# Antibody Fv design against a bacterial SCP orthologue domain-containing protein

Target sequence: MPPRRRTDPATGRAALAAWRADPSSVPDRRTAVRFTLEELADVAPGHTVEVRVPPDGAVQAVAGPRHTRGTPPNVVEMDPQTWLELATGALTWDDAVRDARVRASGERADLADWLPLQAARERPGR

Starting Fv: VH: QVQLVQSGAEVKKPGASVKVSCKASGYTFTRYRVHWVRQAPGQGLEWMGYIRTQSGIAKYNEKFKGKATMTSDTSASTAYMELSSLRSDDTAVYYCARDKNQVSILDYWGQGTTVTVSS VL: DIVMTQSPSTLSASVGDRVTITCKASQSIDAFVAWYQQKPGKAPKLLISDANRLASGVPSRFSGSGSGTEFTLTISSLQPDDFATYFCQQDYENPATFGQGTKLEIK

Computed backbone of the complex, before any changes:
Amino acid sequence: MPPRRRTDPATGRAALAAWRADPSSVPDRRTAVRFTLEELADVAPGHTVEVRVPPDGAVQAVAGPRHTRGTPPNVVEMDPQTWLELATGALTWDDAVRDARVRASGERADLADWLPLQAARERPGR
Amino acid sequence: QVQLVQSGAEVKKPGASVKVSCKASGYTFTRYRVHWVRQAPGQGLEWMGYIRTQSGIAKYNEKFKGKATMTSDTSASTAYMELSSLRSDDTAVYYCARDKNQVSILDYWGQGTTVTVSS
Amino acid sequence: DIVMTQSPSTLSASVGDRVTITCKASQSIDAFVAWYQQKPGKAPKLLISDANRLASGVPSRFSGSGSGTEFTLTISSLQPDDFATYFCQQDYENPATFGQGTKLEIK
Repeated sequence: MPPRRRTDPATGRAALAAWRADPSSVPDRRTAVRFTLEELADVAPGHTVEVRVPPDGAVQAVAGPRHTRGTPPNVVEMDPQTWLELATGALTWDDAVRDARVRASGERADLADWLPLQAARERPGR
Repeated sequence: QVQLVQSGAEVKKPGASVKVSCKASGYTFTRYRVHWVRQAPGQGLEWMGYIRTQSGIAKYNEKFKGKATMTSDTSASTAYMELSSLRSDDTAVYYCARDKNQVSILDYWGQGTTVTVSS
Repeated sequence: DIVMTQSPSTLSASVGDRVTITCKASQSIDAFVAWYQQKPGKAPKLLISDANRLASGVPSRFSGSGSGTEFTLTISSLQPDDFATYFCQQDYENPATFGQGTKLEIK
């Protein structure tokens, strides 16, 4: 079986824009979440943190020690809207944690250094 | 109005340390990072790092790890930077500046604190 | 680290002139460039973010352009208040880095 093809950046950015215009669009949301999780894993490769965005996806990211049996895992969990707001920069990591929009558990469960994602940052208007 | 007011100029001998303060007003301090930028006499600008004011977690330019320590006091809306083991080439103006968290665009700056290190 | 290289280092011009300052990045950084103005003894002031977004309160004679590796700051008609040192800065990745500066002087 060939490996799963990565989301084309133009397609991913278009899905982000379409989702912003219509947040009820499940296909655009799903494509946007997949694209942005792939980008996170690309810019912060590793297995230290499990990033969960149900129902649309999950990824492992961030360099560091892999979770071993008997230690607390590093997990962050949030809904797709929260993830997409973080990825695009509309919401900061620290605000998301403060406002309980992200459930973060584990000593290393902090994504602030990699957000917003450069590939997903809001383009300026003119 | 957004304002960052820094502590006054300092003259120090080599080997000493100095702690510069940066008091914020006119905005919610914990929603923004505070960056530190240095400018040696007649030189350009050099980014030293930032502190996430809510969490107290700092990110340093590798050049300044071990030299600079950044902290914040949320109850006083004040960020601090301490420089240790001062040398003459630490002589510079040190600025604090605010970004919106996660983006290193520096929209408001303190007035600067001159630190002079001489024997 | 991403190196930002400004040119020219010094620029002499007269009131009313159009001037352009160039900044080159050592790698592609999309449009993630800011421009600052600094007058002697003062802190830098943000002029432009995201290569071409004018900061609040900045006169419209200032403009920015560019993407990828080459960026420009343009002042369409110099005013006396515009004689200062100008810095570009990338906010693409840490550490954030600045150009060496361009000093804009009266002819």

The site on this SCP orthologue domain-containing protein has two differently charged parts. The heavy chain meets an acidic patch: target D94 and D95 in a helix, and D110 and D113 in a loop. The light chain meets a basic loop stretch carrying target Q118, R121, R123 and P124.

All structures and binding effects described here are computed predictions, not measurements. Numbering is sequential along each chain, and antibody residues are marked heavy-chain or light-chain.

## 1. Heavy-chain Y32H and G56N, light-chain A31D

In terms of predicted binding, heavy-chain Y32H and G56N with light-chain A31D are neither a gain nor a loss. Light-chain D31 forms a salt bridge with target R123, where alanine has no lasting contact. Neither heavy-chain position engages the target before or after. Losses elsewhere, including light-chain D50 against target P124, may offset the new bridge. The starting Fv remains the parent sequence, the best design so far.

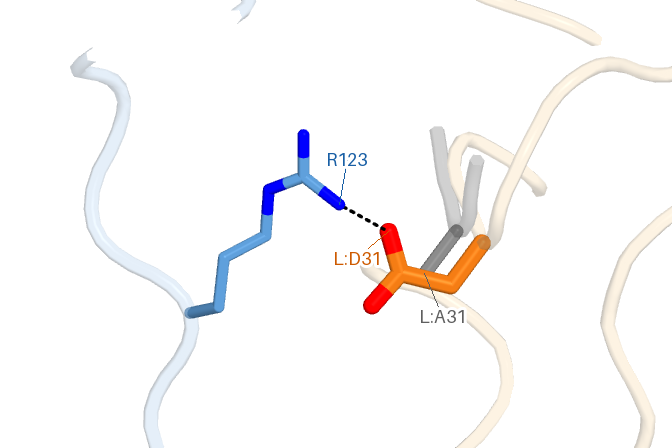
Light-chain A31D beside target R123, with the old side chain gray, the new one orange and the target blue. In every panel, a dashed line is a polar contact in that particular model; the text follows the consensus of the predictions, so the two can differ.

## 2. Heavy-chain Y32H, light-chain A31D and R53Y

In silico, the variant with heavy-chain Y32H and light-chain A31D and R53Y improves in affinity over the parent sequence. Light-chain D31 pairs with target R123 and R126, and light-chain Y53 rests against target P124, which the arginine only grazes. Heavy-chain H32 makes no stable contact.

Trading a positive charge for a ring plausibly suits this basic, proline-containing stretch, although the absence of heavy-chain G56N also separates this candidate from the first. All three replacements carry forward.

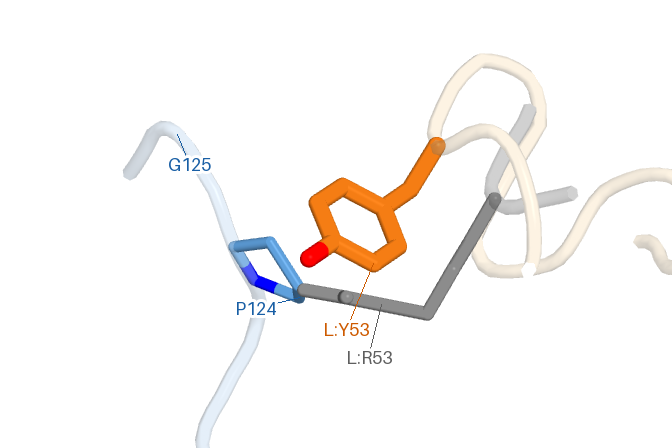
Light-chain R53Y with target P124 and G125.

## 3. Heavy-chain K59N, light-chain D30Y

Heavy-chain K59N with light-chain D30Y is expected to weaken binding greatly. The lysine's salt bridge to target D113 dwindles to a glancing contact. The aspartate's bridges to target R123 and R126 vanish, and tyrosine finds no partner. Both parts of the site lose charge pairing, so this candidate alone cannot apportion the cost. The parent sequence stands.

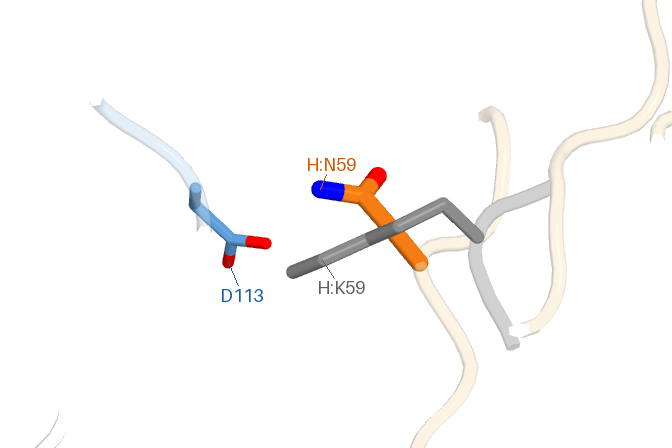
Heavy-chain K59N with target D113.

## 4. Heavy-chain R31K, light-chain D91I

For modelled binding, heavy-chain R31K with light-chain D91I is an improvement over the parent sequence. Lysine keeps the salt bridge to target D95 without arginine's close approach to the like-charged target R98. Light-chain position 91 gives up a salt bridge to target R121 and gains a backbone hydrogen bond to target Q118.

Elsewhere, heavy-chain R33 bonds to the backbone of target A112 and heavy-chain Q102 meets target P116, while light-chain D30 loses its bridge to target R123. The interface seems to settle differently. Both replacements are kept.

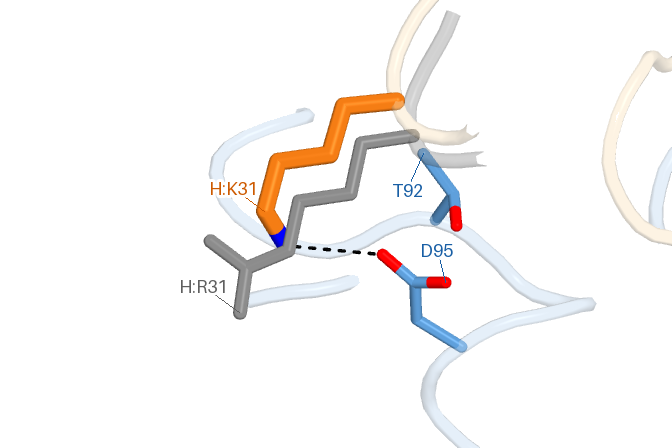
Heavy-chain R31K with target T92 and D95.

## 5. Heavy-chain I105V, light-chain D50G and Y92V

With heavy-chain I105V and light-chain D50G and Y92V, computed affinity declines sharply. No reliable bound arrangement emerges, so the new contacts are unknown. In the parent sequence, light-chain D50 bridges target R121 and R123, whereas heavy-chain I105 and light-chain Y92 only brush the target. Losing the aspartate is the likeliest cause, though it is not isolated. Nothing carries forward.

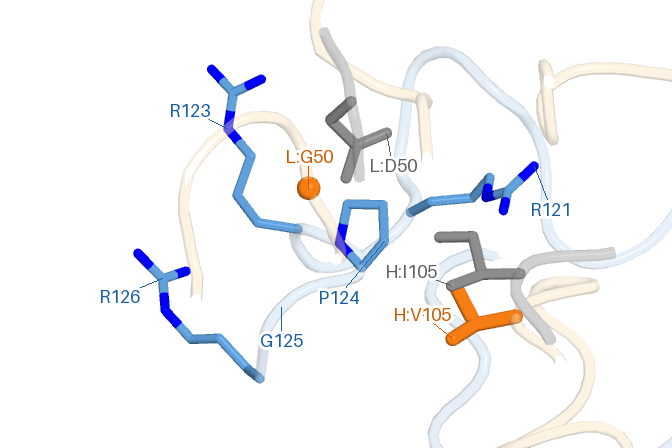
Light-chain D50G and heavy-chain I105V with target R121, R123, P124 and R126.

## 6. Light-chain D31W and D50A

Light-chain D31W with D50A is predicted to weaken binding severely. Between them, the aspartates form salt bridges with target R121, R123 and R126. Tryptophan instead lies against target R123, while alanine touches target P124 and makes a backbone hydrogen bond to R123. The heavy chain also loses its packing against target P116. Neutral contacts apparently cannot stand in for charge pairing here, and the parent sequence is retained.

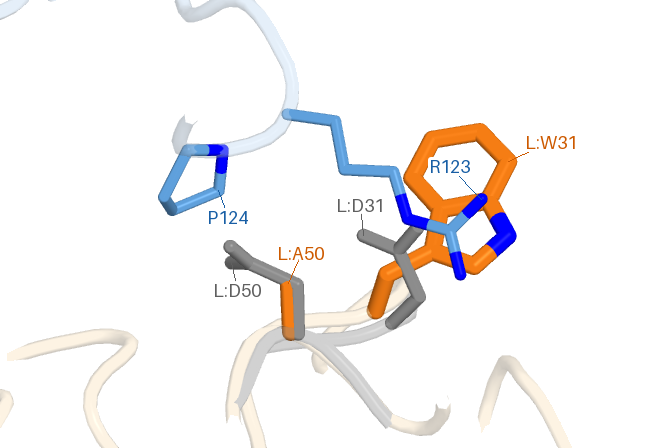
Light-chain D50A and D31W with target R123 and P124, the old binder overlaid on the new pose.

## 7. Heavy-chain Q102N, light-chain I91Y

In predicted binding, heavy-chain Q102N with light-chain I91Y neither gains nor loses ground. The shorter asparagine only skims target T92 and P116, where glutamine packs. Tyrosine lightly touches target Q118 and R121, without isoleucine's backbone hydrogen bond. The sparser contacts do not explain the level result. Neither replacement is kept.

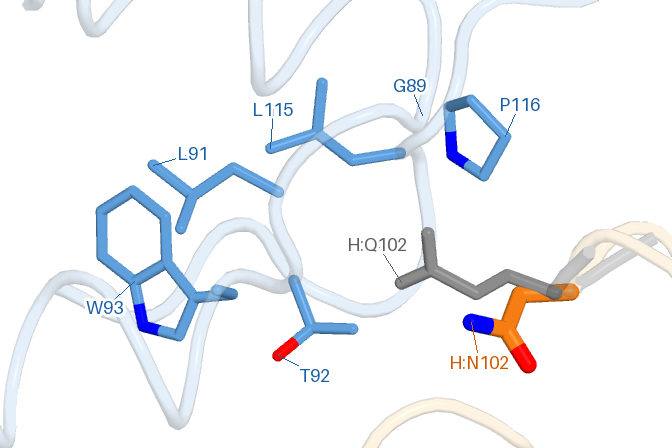
Heavy-chain Q102N among target residues including T92, L115 and P116.

## 8. Light-chain I91D

In silico, the light-chain I91D variant's affinity declines relative to the parent sequence. This reversion restores the salt bridge to target R121 but loses the position's backbone bond to target Q118, along with the heavy-chain contacts to target A112 and P116 gained in candidate 4. The bridge may come at the expense of the wider fit. Isoleucine stays, now with evidence of its own contribution.

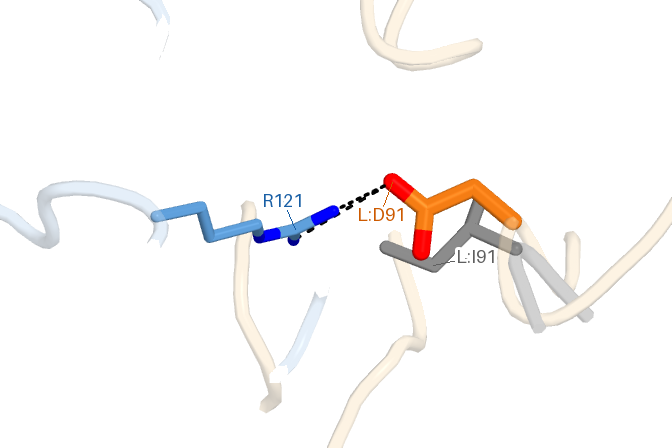
Light-chain I91D with target R121.

## 9. Heavy-chain K59N

Heavy-chain K59N alone is expected to leave binding as is. A hydrogen bond to target D113 replaces the salt bridge and seems sufficient. This points toward light-chain D30Y as the main liability in candidate 3, although the parent sequence has since changed. Lysine is retained.

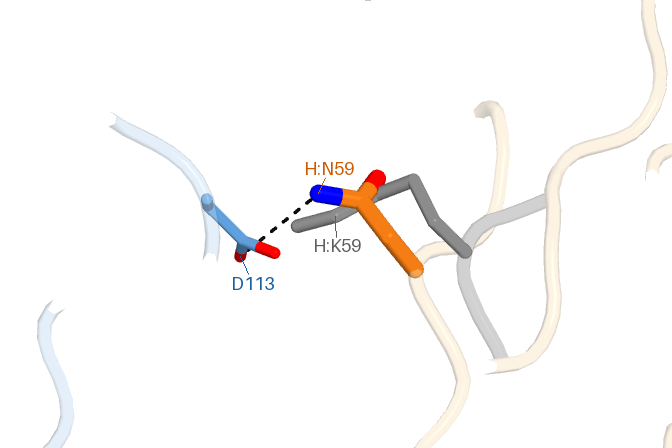
Heavy-chain K59N beside target D113.

## 10. Light-chain Y92F

In terms of modelled binding, light-chain Y92F is neither a gain nor a loss. Both rings make only marginal contact with target Q118, suggesting that the hydroxyl contributes little. Tyrosine stays.

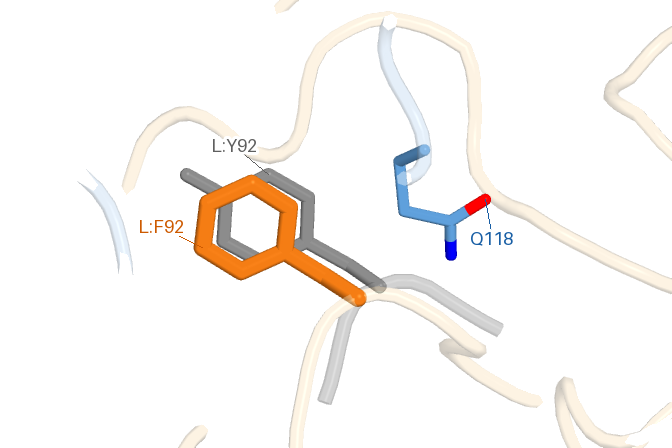
Light-chain Y92F with target Q118.

## 11. Light-chain F32Y

The light-chain F32Y variant's computed affinity is on par with the parent sequence. Phenylalanine lies against target Q118 and R123, while tyrosine keeps only the Q118 contact, which may be enough. The replacement is dropped.

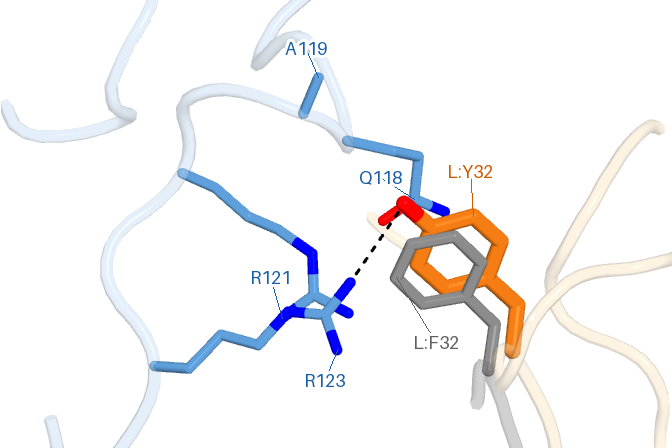
Light-chain F32Y with target Q118, A119, R121 and R123.

## 12. Light-chain D50Y and Y53W

Light-chain D50Y with Y53W is expected to weaken binding. Both new rings press against target R123 and P124, but light-chain position 50 loses its salt bridges to target R121 and R123, and light-chain D31 loses target R126. Added aromatic surface again seems a poor trade for negative charge, though neither replacement is tested alone. The parent sequence stands.

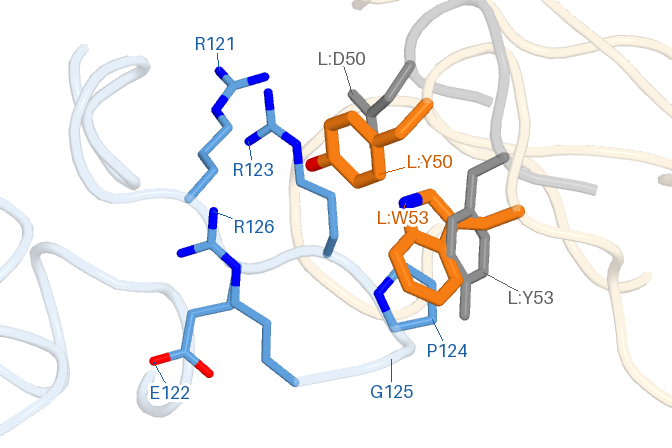
Light-chain D50Y and Y53W with target residues R121 through R126.

## 13. Light-chain N94P

For predicted binding, light-chain N94P is an improvement over the parent sequence. Neither residue holds a lasting contact with the target, so contacts do not explain the gain. Proline restricts the backbone and might steady CDR-L3. The replacement joins the parent sequence.

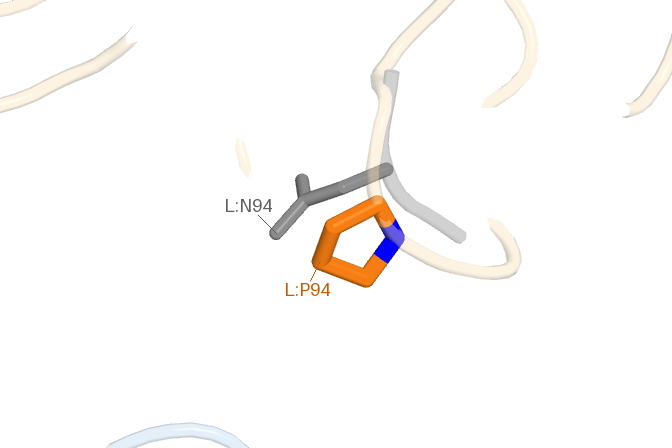
Light-chain N94P, with no target residue near enough to draw.

## 14. Light-chain Y53M

In silico, the light-chain Y53M variant's affinity is level with the parent sequence. Methionine lies along target G125 and R126 instead of P124, apparently exchanging one packing contact for another of similar worth. Tyrosine remains.

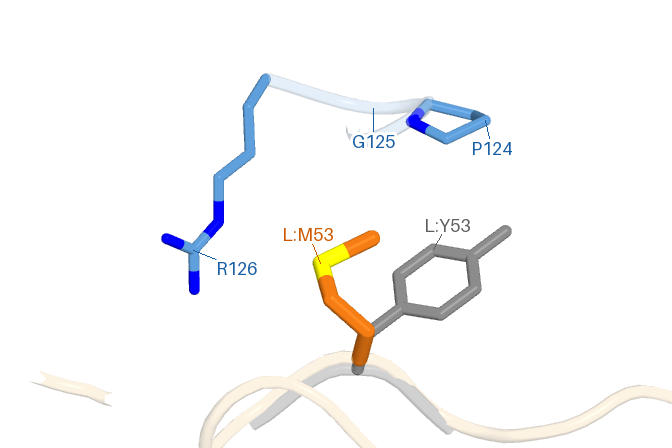
Light-chain Y53M with target P124, G125 and R126.

## Final design and what the target wants

Candidate 13 is the best overall and is predicted to bind far better than the starting Fv. It carries heavy-chain R31K and Y32H and light-chain A31D, R53Y, D91I and N94P.

Final Fv: VH: QVQLVQSGAEVKKPGASVKVSCKASGYTFTKHRVHWVRQAPGQGLEWMGYIRTQSGIAKYNEKFKGKATMTSDTSASTAYMELSSLRSDDTAVYYCARDKNQVSILDYWGQGTTVTVSS VL: DIVMTQSPSTLSASVGDRVTITCKASQSIDDFVAWYQQKPGKAPKLLISDANYLASGVPSRFSGSGSGTEFTLTISSLQPDDFATYFCQQIYEPPATFGQGTKLEIK

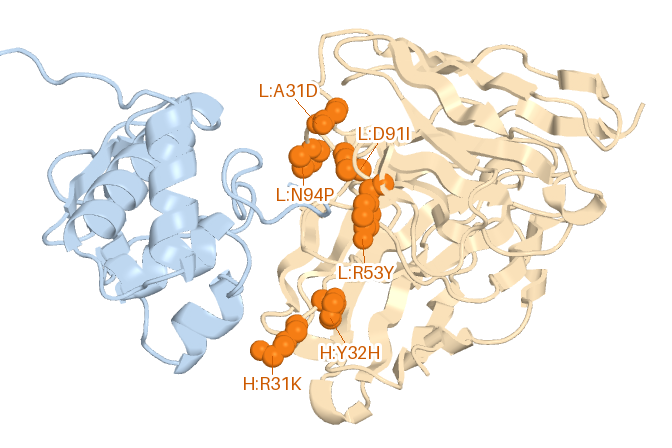
The final complex, target pale blue and binder pale orange, with side chains that differ from the start as orange spheres.

The predictions favor matching charge to each part of the site. Heavy-chain K31, R52 and K59 pair with the target's aspartates, though asparagine also serves at the last position. Heavy-chain Q102 and V103 cover target P116, and acidic light-chain D31 and D50 hold target R121, R123 and R126.

Around these charges, the favored light chain has an aromatic ring at 32, an uncharged packing residue at 53, isoleucine at 91 and proline at 94. The predictions argue against aspartate at light-chain 91, despite its salt bridge. They also discourage removing the acids at light-chain 30, 31 and 50: every candidate doing so fares worse, although each carries more than one replacement.